# Fitting a minibinder to a Pelagibacter lysozyme

Our target was a lysozyme from Candidatus Pelagibacter sp. TMED64. The site was a mostly helical surface, with a leucine-rich hydrophobic patch bordered by charged and polar side chains.

The target sequence: MNRDLVELIKEDEGCRLDMYKDTVNVWTIGYGHNLEEGIDQETAEFILSRDLEKHASELDRHKPKWRELPDNVQLVVLSMQFNMGWNRFSKFVKFWEAIENRSWAEAGRQMENSKWWNQVKTRGPKLRKILEESVEI

The starting minibinder, 75 residues long: MPRLDPERMSDAELVAALAERSRRIPRTGDPAEVEDFLRALREYSRRALEAGDEVAFMTGAFYLYQLLRRWREAQ

Modelled complex:
Amino acid sequence: MNRDLVELIKEDEGCRLDMYKDTVNVWTIGYGHNLEEGIDQETAEFILSRDLEKHASELDRHKPKWRELPDNVQLVVLSMQFNMGWNRFSKFVKFWEAIENRSWAEAGRQMENSKWWNQVKTRGPKLRKILEESVEI
Amino acid sequence: MPRLDPERMSDAELVAALAERSRRIPRTGDPAEVEDFLRALREYSRRALEAGDEVAFMTGAFYLYQLLRRWREAQ
Repeated sequence: MNRDLVELIKEDEGCRLDMYKDTVNVWTIGYGHNLEEGIDQETAEFILSRDLEKHASELDRHKPKWRELPDNVQLVVLSMQFNMGWNRFSKFVKFWEAIENRSWAEAGRQMENSKWWNQVKTRGPKLRKILEESVEI
Repeated sequence: MPRLDPERMSDAELVAALAERSRRIPRTGDPAEVEDFLRALREYSRRALEAGDEVAFMTGAFYLYQLLRRWREAQ
């Protein structure tokens, strides 16, 4: 890595972690990134993977055995956590009981029996299908 | 390990490859497997964006997250 170039850019641009307007009134973030240009697919994927890590840490604190679940179940559980946050997701008592009992069909029924189901439209049924197709390891 | 040809693979084959490589790469450390993972991810996510399929895009990001996490744990 070229430390001299990167360090000069960081020192010259500064780092703002919140959105701001630069000296020519362009929406900007970070080390001078022009938000009006948008982001590419690879950046979007990396940002999402970082946000997933943050939500996975919340699940670690409250449901640490979730990492022992099959990958497909982890994907569904993490997607729901990402969407709702822990305060709302923790109230899915029957869903969590089904997950902890590895009863995927019952967990799917509890996904449908929720206000969340009506809010997420086609994402709910897709996630339920992924969950119900899980294979025990 | 055979090289992947993502443009000729189905969506299901791409997801299976992402899942398998996310577990295998931390053990093997093979740069060619990393390259193939990234190529498969790029193609799968491209299809997800074209279809407006948020669950598919999330699936790709999930396996990238799993790869990065498993890599850190293996160090």

All structures and binding effects here were computed, and however believable they look, none was measured.

The binder laid its third helix across the target's Leu48, Leu52, Leu75, Leu78 and Phe82. At each step, a script made several changes to the current lead, meaning the best design so far. Residues belong to the binder unless I assign them to the target.

## The hydrophobic patch

Step 1 combined Arg46His, Met58Asp and Phe62Ile. Arg46 had grazed target Gln41, Met58 had rested on target Leu48, Leu52 and Phe82, and Phe62 on target Asp71, Gln74, Leu75 and Leu78. Predicted affinity fell sharply, and the variant could not be placed reliably. Burying a carboxylate among leucines is expensive, which made Asp58 a likely culprit, though the lost ring may also have mattered.

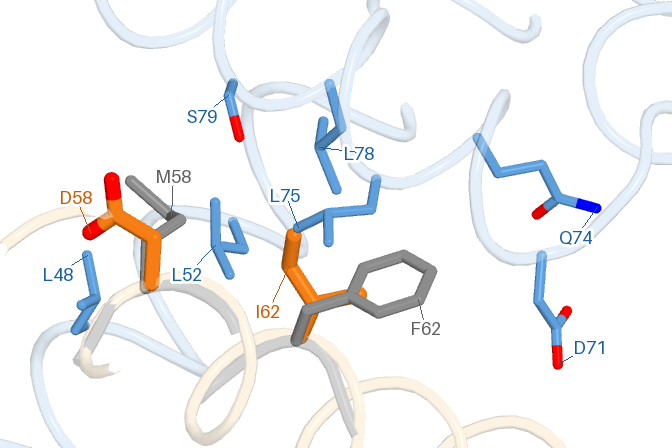
Phe62Ile and Met58Asp laid onto the earlier design's pose, with old side chains gray, new ones orange and target residues, including Leu48, Leu52 and Leu75, blue. Only one of the repeated predictions is pictured each time, with dashes for its possible hydrogen bonds; the text counts only contacts that most of the models share.

Step 2 tried Leu49Met, Phe57Trp and Met58Ala. Leu49 had touched target Gln41, Phe57 had covered target Ala44, Glu45 and Leu48, and Met58 had sat on the patch. This variant scored far below the start, with no dependable binding mode. Alanine probably left a hollow, and tryptophan may have been too bulky.

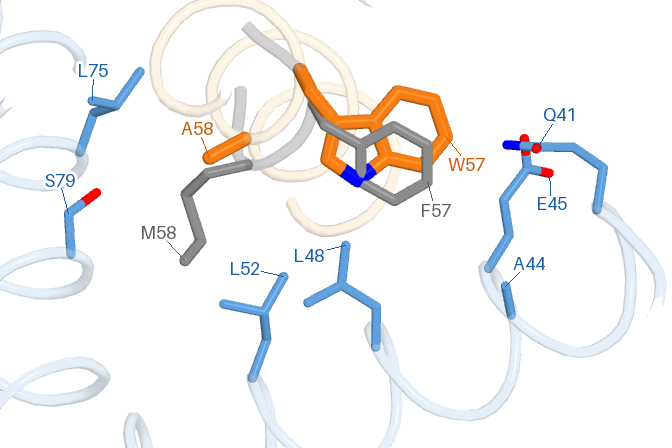
Phe57Trp and Met58Ala beside target Ala44, Glu45, Leu48 and Leu52.

In step 3, Phe62Leu replaced the ring over target Leu75 and Leu78, while Arg72Met replaced a salt-bridge partner of target Glu53. The pair was predicted to be very damaging, and no convincing complex emerged. Either the ring or the charge could have been missed.

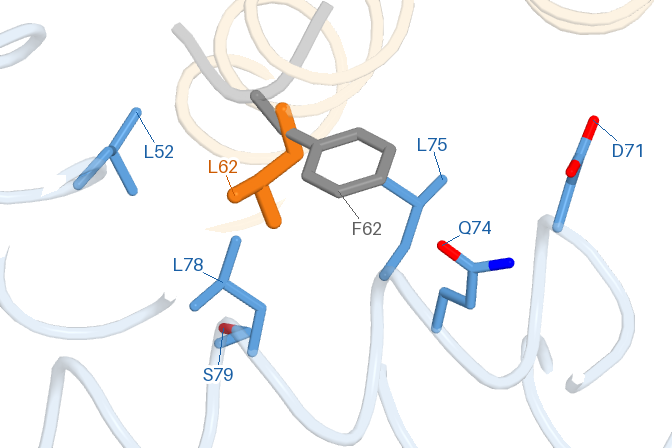
Phe62Leu among target Asp71, Gln74, Leu75 and Leu78.

Step 4 brought Met58Phe, on the patch, and Gln66Leu, where glutamine had hydrogen-bonded to target Asp71 and Gln74. Predicted affinity rose, and both changes entered the current lead. Phe58 lay against target Leu52, Leu78, Ser79 and Phe82, and Leu66 against target Asp71. Arg69 picked up a hydrogen bond to target Gln74, while the second helix lost some contacts. A broad, rigid ring plausibly filled the patch better than methionine, but neither change was tested alone.

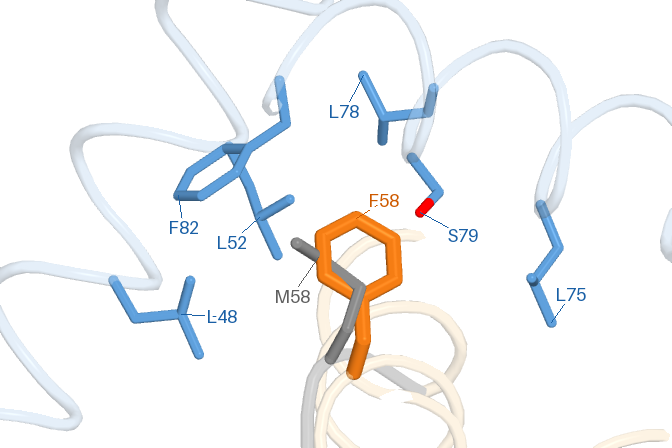
Met58Phe facing target Leu52, Leu78, Ser79 and Phe82.

## The polar rim and the rings beside it

Step 5 made Val15Leu, Glu54Asp and Leu68Lys. Of the old residues, only Glu54 had a steady partner, leaning on target Arg123 and pairing with its charge. The variant scored above the current lead and replaced it. Asp54 kept the salt bridge, Lys68 hydrogen-bonded to target Ser49, and Leu15 stayed off the interface. Perhaps a polar tip at position 68 suited this rim.

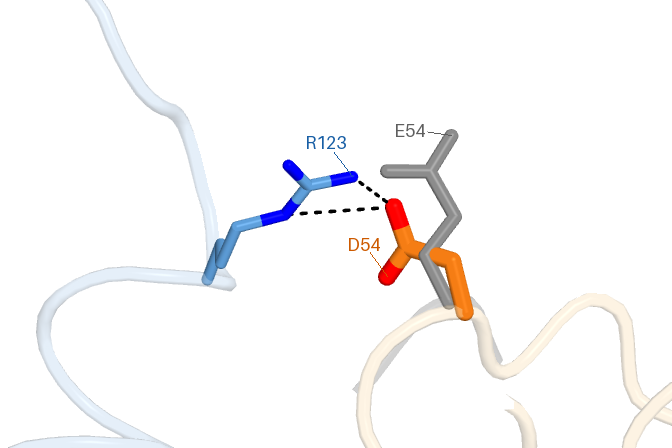
Glu54Asp next to target Arg123.

Step 6 joined Phe57Leu, Leu66Gln and Arg70Asn. Phe57 had lain on target Glu45 and Leu48, while the other two had met target Asp71, Arg70 through a salt bridge. Predicted affinity dropped steeply. Gln66 hydrogen-bonded to that aspartate, but Asn70 had no lasting partner and Leu57 hardly reached target Leu48. The hydrogen bond apparently could not repay the lost packing and charge pairing.

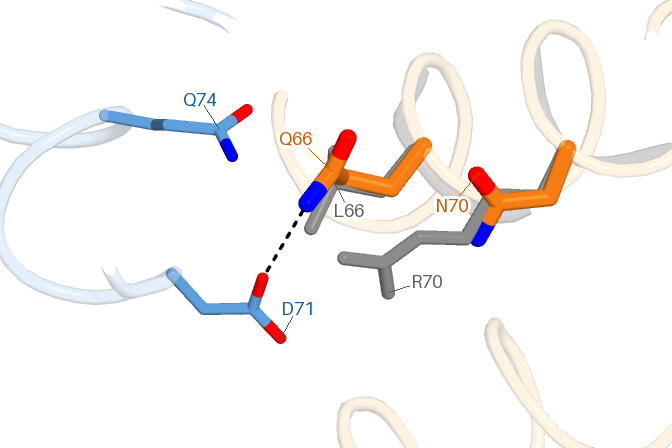
Leu66Gln and Arg70Asn near target Asp71 and Gln74.

In step 7 came Arg23Phe and Phe62Tyr. Both old residues had touched target Asp71, the arginine by a salt bridge. The result scored far below the current lead. Phe23 made no steady contact, while Tyr62 kept most of the ring's packing and hydrogen-bonded to the backbone of target Asp71. The cost may have come from the missing bridge or from partly burying a hydroxyl.

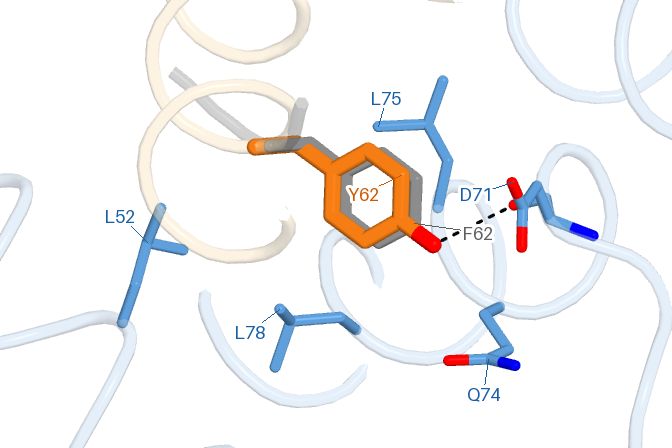
Phe62Tyr with target Asp71, Gln74, Leu75 and Leu78.

Step 8 paired Asp53Ser, at a loop residue bridged to target Lys126, with Phe62Leu on the patch. These were predicted to be severely damaging, and the binder's placement became uncertain. As in step 3, suspicion fell on losing the ring.

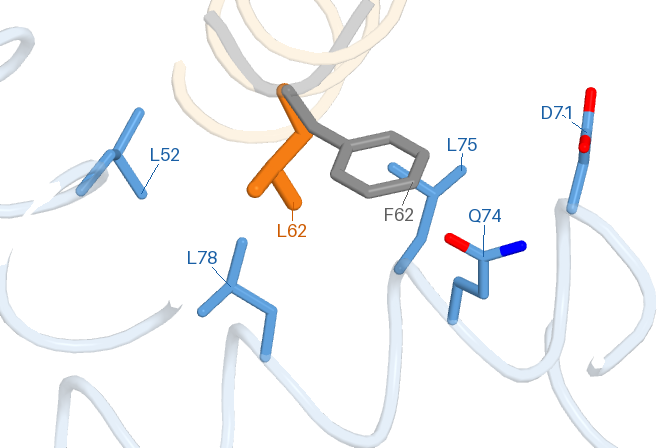
Phe62Leu beside target Leu52, Leu75 and Leu78.

Step 9 made Arg23Asn, Asp53Gln, Ala61Leu and Arg69Ala. Arg23 and Asp53 had bridged to target Asp71 and Lys126, Ala61 had touched target Leu48, and Arg69 had met target Arg67 and Gln74. There was a large fall in predicted affinity. Leu61 reached target Glu45 and Leu48, but both bridges and the hydrogen bond to target Gln74 vanished. Those losses, or crowding by leucine, could explain it.

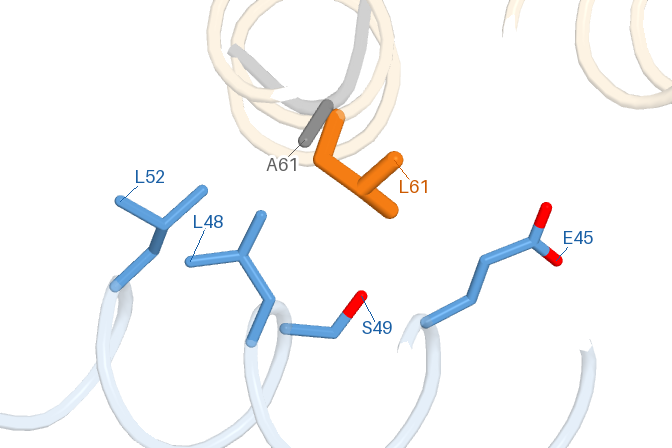
Ala61Leu facing target Glu45, Leu48, Ser49 and Leu52.

Step 10 tried Arg27Glu, Phe58Met and Lys68Pro. Arg27 had no steady partner, Phe58 had filled the patch, and Lys68 had bonded to target Ser49. The variant scored far lower and yielded no trustworthy complex. Methionine had been compatible with a modelled interface at the start, so proline disrupting the main helix seemed the likelier cause.

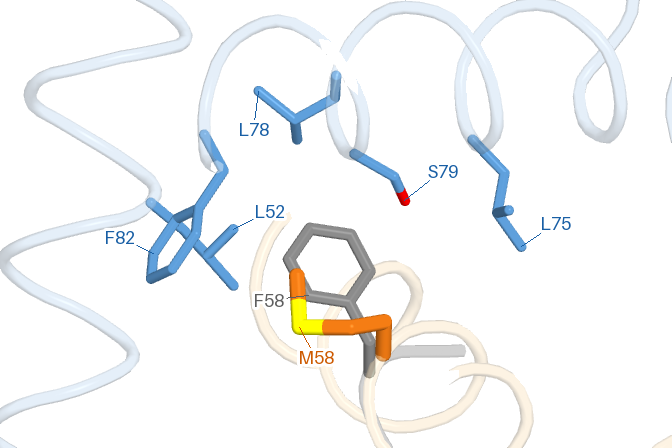
Phe58Met among target Leu52, Leu75, Leu78 and Phe82.

Step 11 combined Arg23His, Phe57Met, Lys68Phe and Arg69Asp, at residues whose target partners had included Asp71, Leu48, Ser49 and Arg67, respectively. The set was predicted to be highly damaging. His23 hydrogen-bonded to target Asp71, Phe68 found target Phe46, and Asp69 turned a like-charge encounter with target Arg67 into a salt bridge. However, Met57 lost contact, and Glu73 gave up its own bridge to that arginine. Attractive new contacts seemingly counted for less than the ones surrendered.

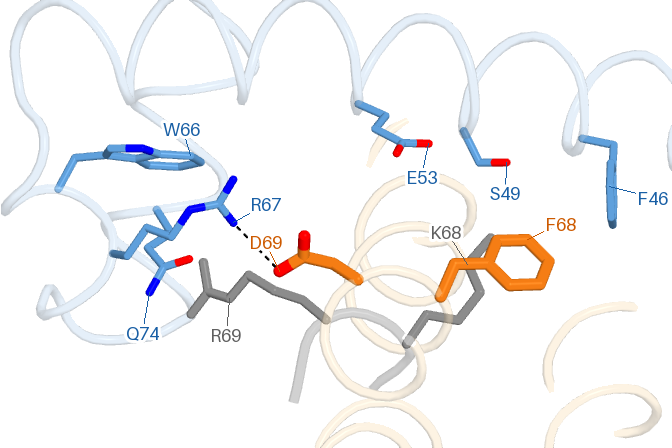
Arg69Asp and Lys68Phe with target Phe46, Ser49, Arg67 and Gln74.

Step 12 introduced Asp53Asn, Tyr63Phe and Leu66Met. Asp53 had paired with target Lys126, Tyr63 had hydrogen-bonded to target Asn72, and Leu66 had touched target Asp71. Predicted affinity held about level, and the current lead stayed. All three new residues merely brushed the target, suggesting that this bridge and hydrogen bond were dispensable.

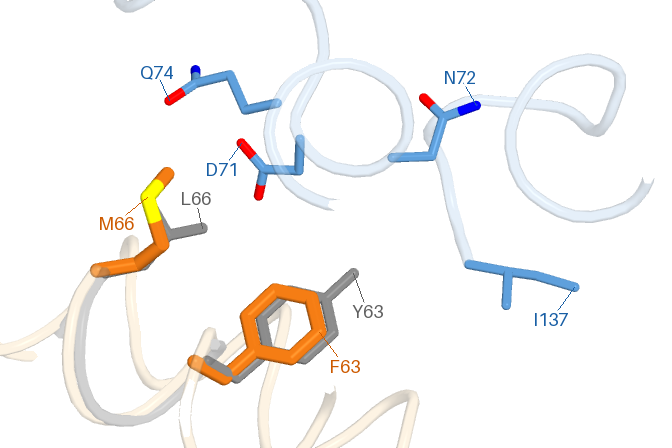
Leu66Met and Tyr63Phe near target Asp71, Asn72, Gln74 and Ile137.

For step 13, the changes were Leu49Asn, Tyr65His and Arg69Tyr. Leu49 had met target Gln41, Tyr65 had spanned target Glu53, Ala56, Trp66 and Leu78, and Arg69 had touched target Arg67 and Gln74. They were predicted to be tolerated, scoring about the same, and were not kept. Asn49 made only glancing contact, and Tyr69 leaned on target Arg67. His65 touched target Leu52 and hydrogen-bonded to target Glu53 and Arg67, perhaps offsetting the lost packing.

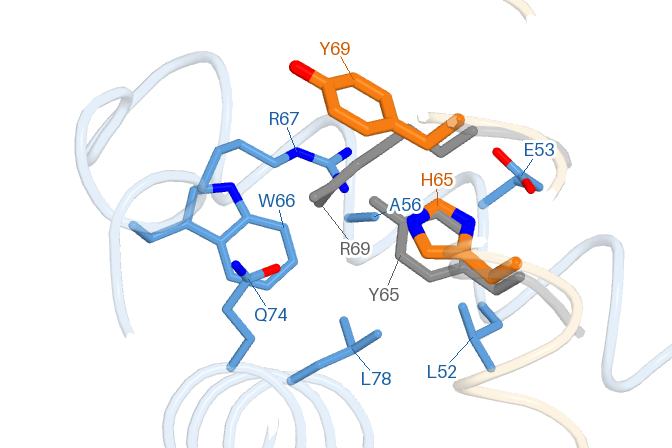
Tyr65His and Arg69Tyr beside target Leu52, Glu53, Trp66 and Arg67.

Step 14 made Leu49Val, Lys68Met, Arg72Ile and Glu73Lys, where the respective target partners had been Gln41, Ser49, Glu53 and Arg67. Predicted affinity fell a long way. Val49 scarcely reached its partner, and the other three lost theirs. Stripping a hydrogen bond and salt bridges together probably loosened this end of the helix.

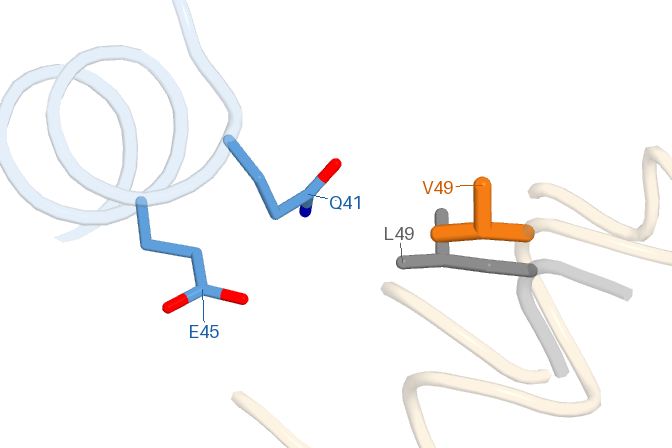
Leu49Val near target Gln41 and Glu45.

## Along the face of the third helix

Step 15 paired Arg23Lys, at the bridge to target Asp71, with Phe62Leu, at the ring beside it. This scored far below the current lead. Lys23 preserved the bridge and bonded to the backbone of target Ile137. Leu62 settled on target Leu52, Leu75 and Leu78, while Phe58 lost the latter two and gained target Leu48. With the charge conserved, rearranged core packing was the more plausible explanation.

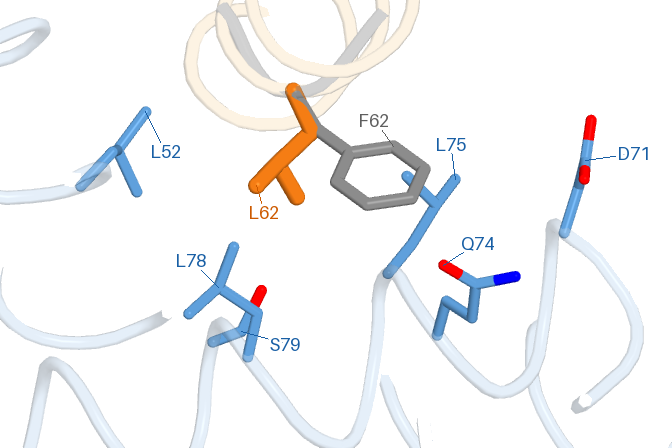
Phe62Leu facing target Leu52, Gln74, Leu75 and Leu78.

In step 16, Phe58Val, Ala61Met and Phe62Trp changed three residues that had rested on the target's leucines. The prediction was heavy damage, with no credible placement. Shrinking one side chain while enlarging its neighbours presumably spoiled the fit, even though all remained hydrophobic.

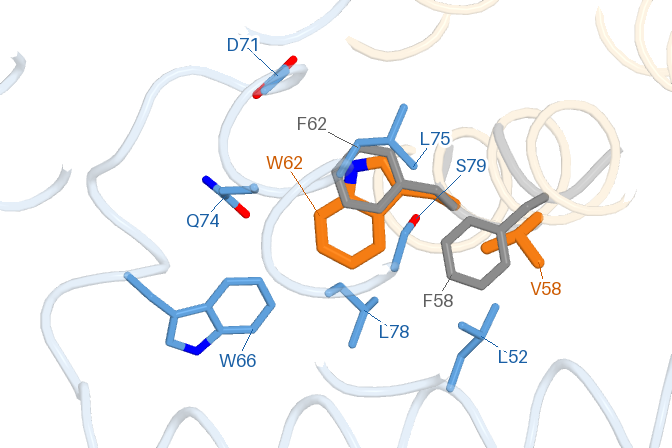
Phe62Trp and Phe58Val among target Leu52, Trp66, Leu75 and Leu78.

Step 17 brought Ile25Val, Arg27Glu, Val34Ala and Ala61Gly. Only Ala61 had a steady contact, with target Leu48. Predicted affinity rose, and all four passed into the current lead. Gly61 just skimmed target Leu48 and Leu52, but Phe57 gained target Ala44, Phe58 gained target Leu48, and Arg42 formed a backbone hydrogen bond with target Gln41. Removing a methyl group may have let the rings settle closer, although the distant changes could have contributed.

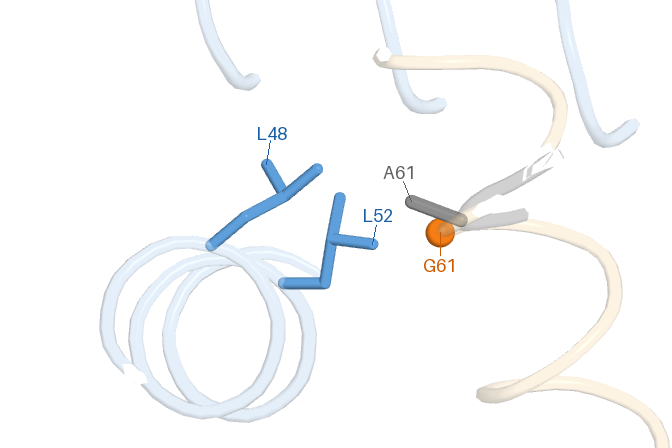
Ala61Gly opposite target Leu48 and Leu52.

Step 18 tried Val55Ile and Leu66Asp. Val55 had lain against target Arg123 and Lys126, and Leu66 against target Asp71. The variant scored much lower. Ile55 added target Leu127, but Asp66 put a negative charge beside target Asp71, and Asp53 and Arg69 lost polar contacts. Repulsion was the likely problem, since leucine and methionine, both uncharged, had been accommodated there.

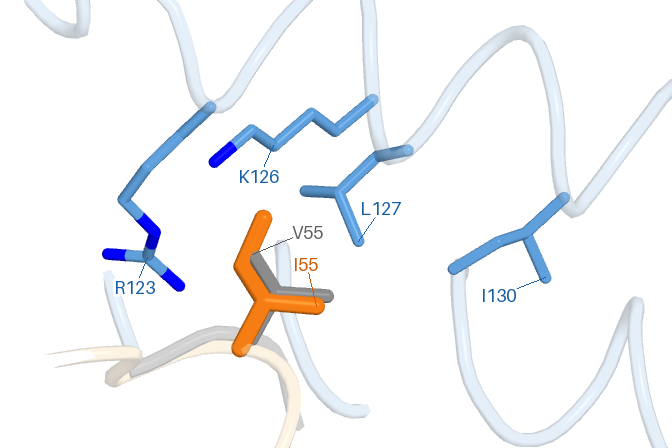
Val55Ile beside target Arg123, Lys126, Leu127 and Ile130.

Step 19 combined Phe62Leu, Arg69Lys and Arg72Tyr. Phe62 had covered the patch, Arg69 had bonded to target Gln74, and Arg72 had bridged to target Glu53. Predicted affinity plunged, and no reliable arrangement was found. That matched every other Phe62Leu variant, though the arginines may have shared the blame.

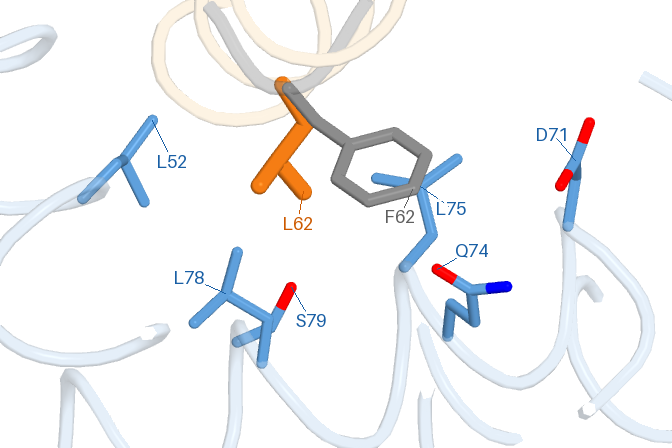
Phe62Leu with target Asp71, Gln74, Leu75 and Leu78.

## The whole interface

The best design came from step 17. It carried Met58Phe and Gln66Leu, then Val15Leu, Glu54Asp and Leu68Lys, and finally Ile25Val, Arg27Glu, Val34Ala and Ala61Gly. It scored far above the start, with a confidently predicted interface.

Its sequence: MPRLDPERMSDAELLAALAERSRRVPETGDPAEAEDFLRALREYSRRALEAGDDVAFFTGGFYLYLLKRRWREAQ

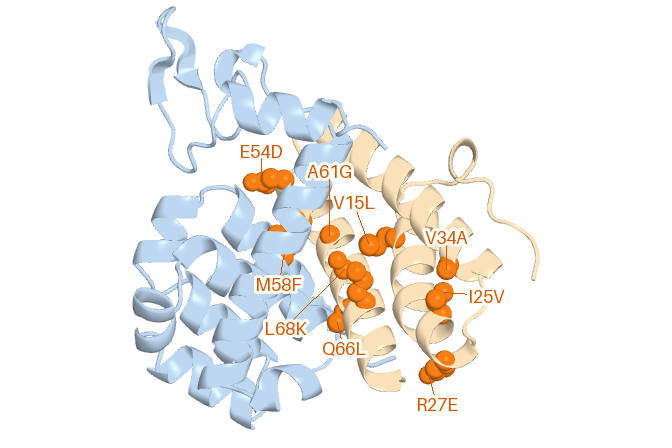
The final complex, with the target pale blue, the binder pale orange and side chains that differ from the start as orange spheres.

So what did this target want? The predictions favored phenylalanines at binder positions 57, 58 and 62, spread over the leucine patch, with a very small residue at 61. Around them, they favored an uncharged, hydrophobic side chain at 66 and complementary polar partners: Asp54 for target Arg123, Lys68 for target Ser49, Arg23 and Arg70 for target Asp71, Arg72 for target Glu53, and Glu73 for target Arg67. Positions 49, 53, 63, 65 and 69 allowed some variation.

Because changes always came in groups, these preferences remained inferences. The most consistent warning was against replacing Phe62, even conservatively. The predictions also disfavored small or charged residues at 58, proline within the third helix, an acid facing target Asp71, and giving up several rim contacts at once.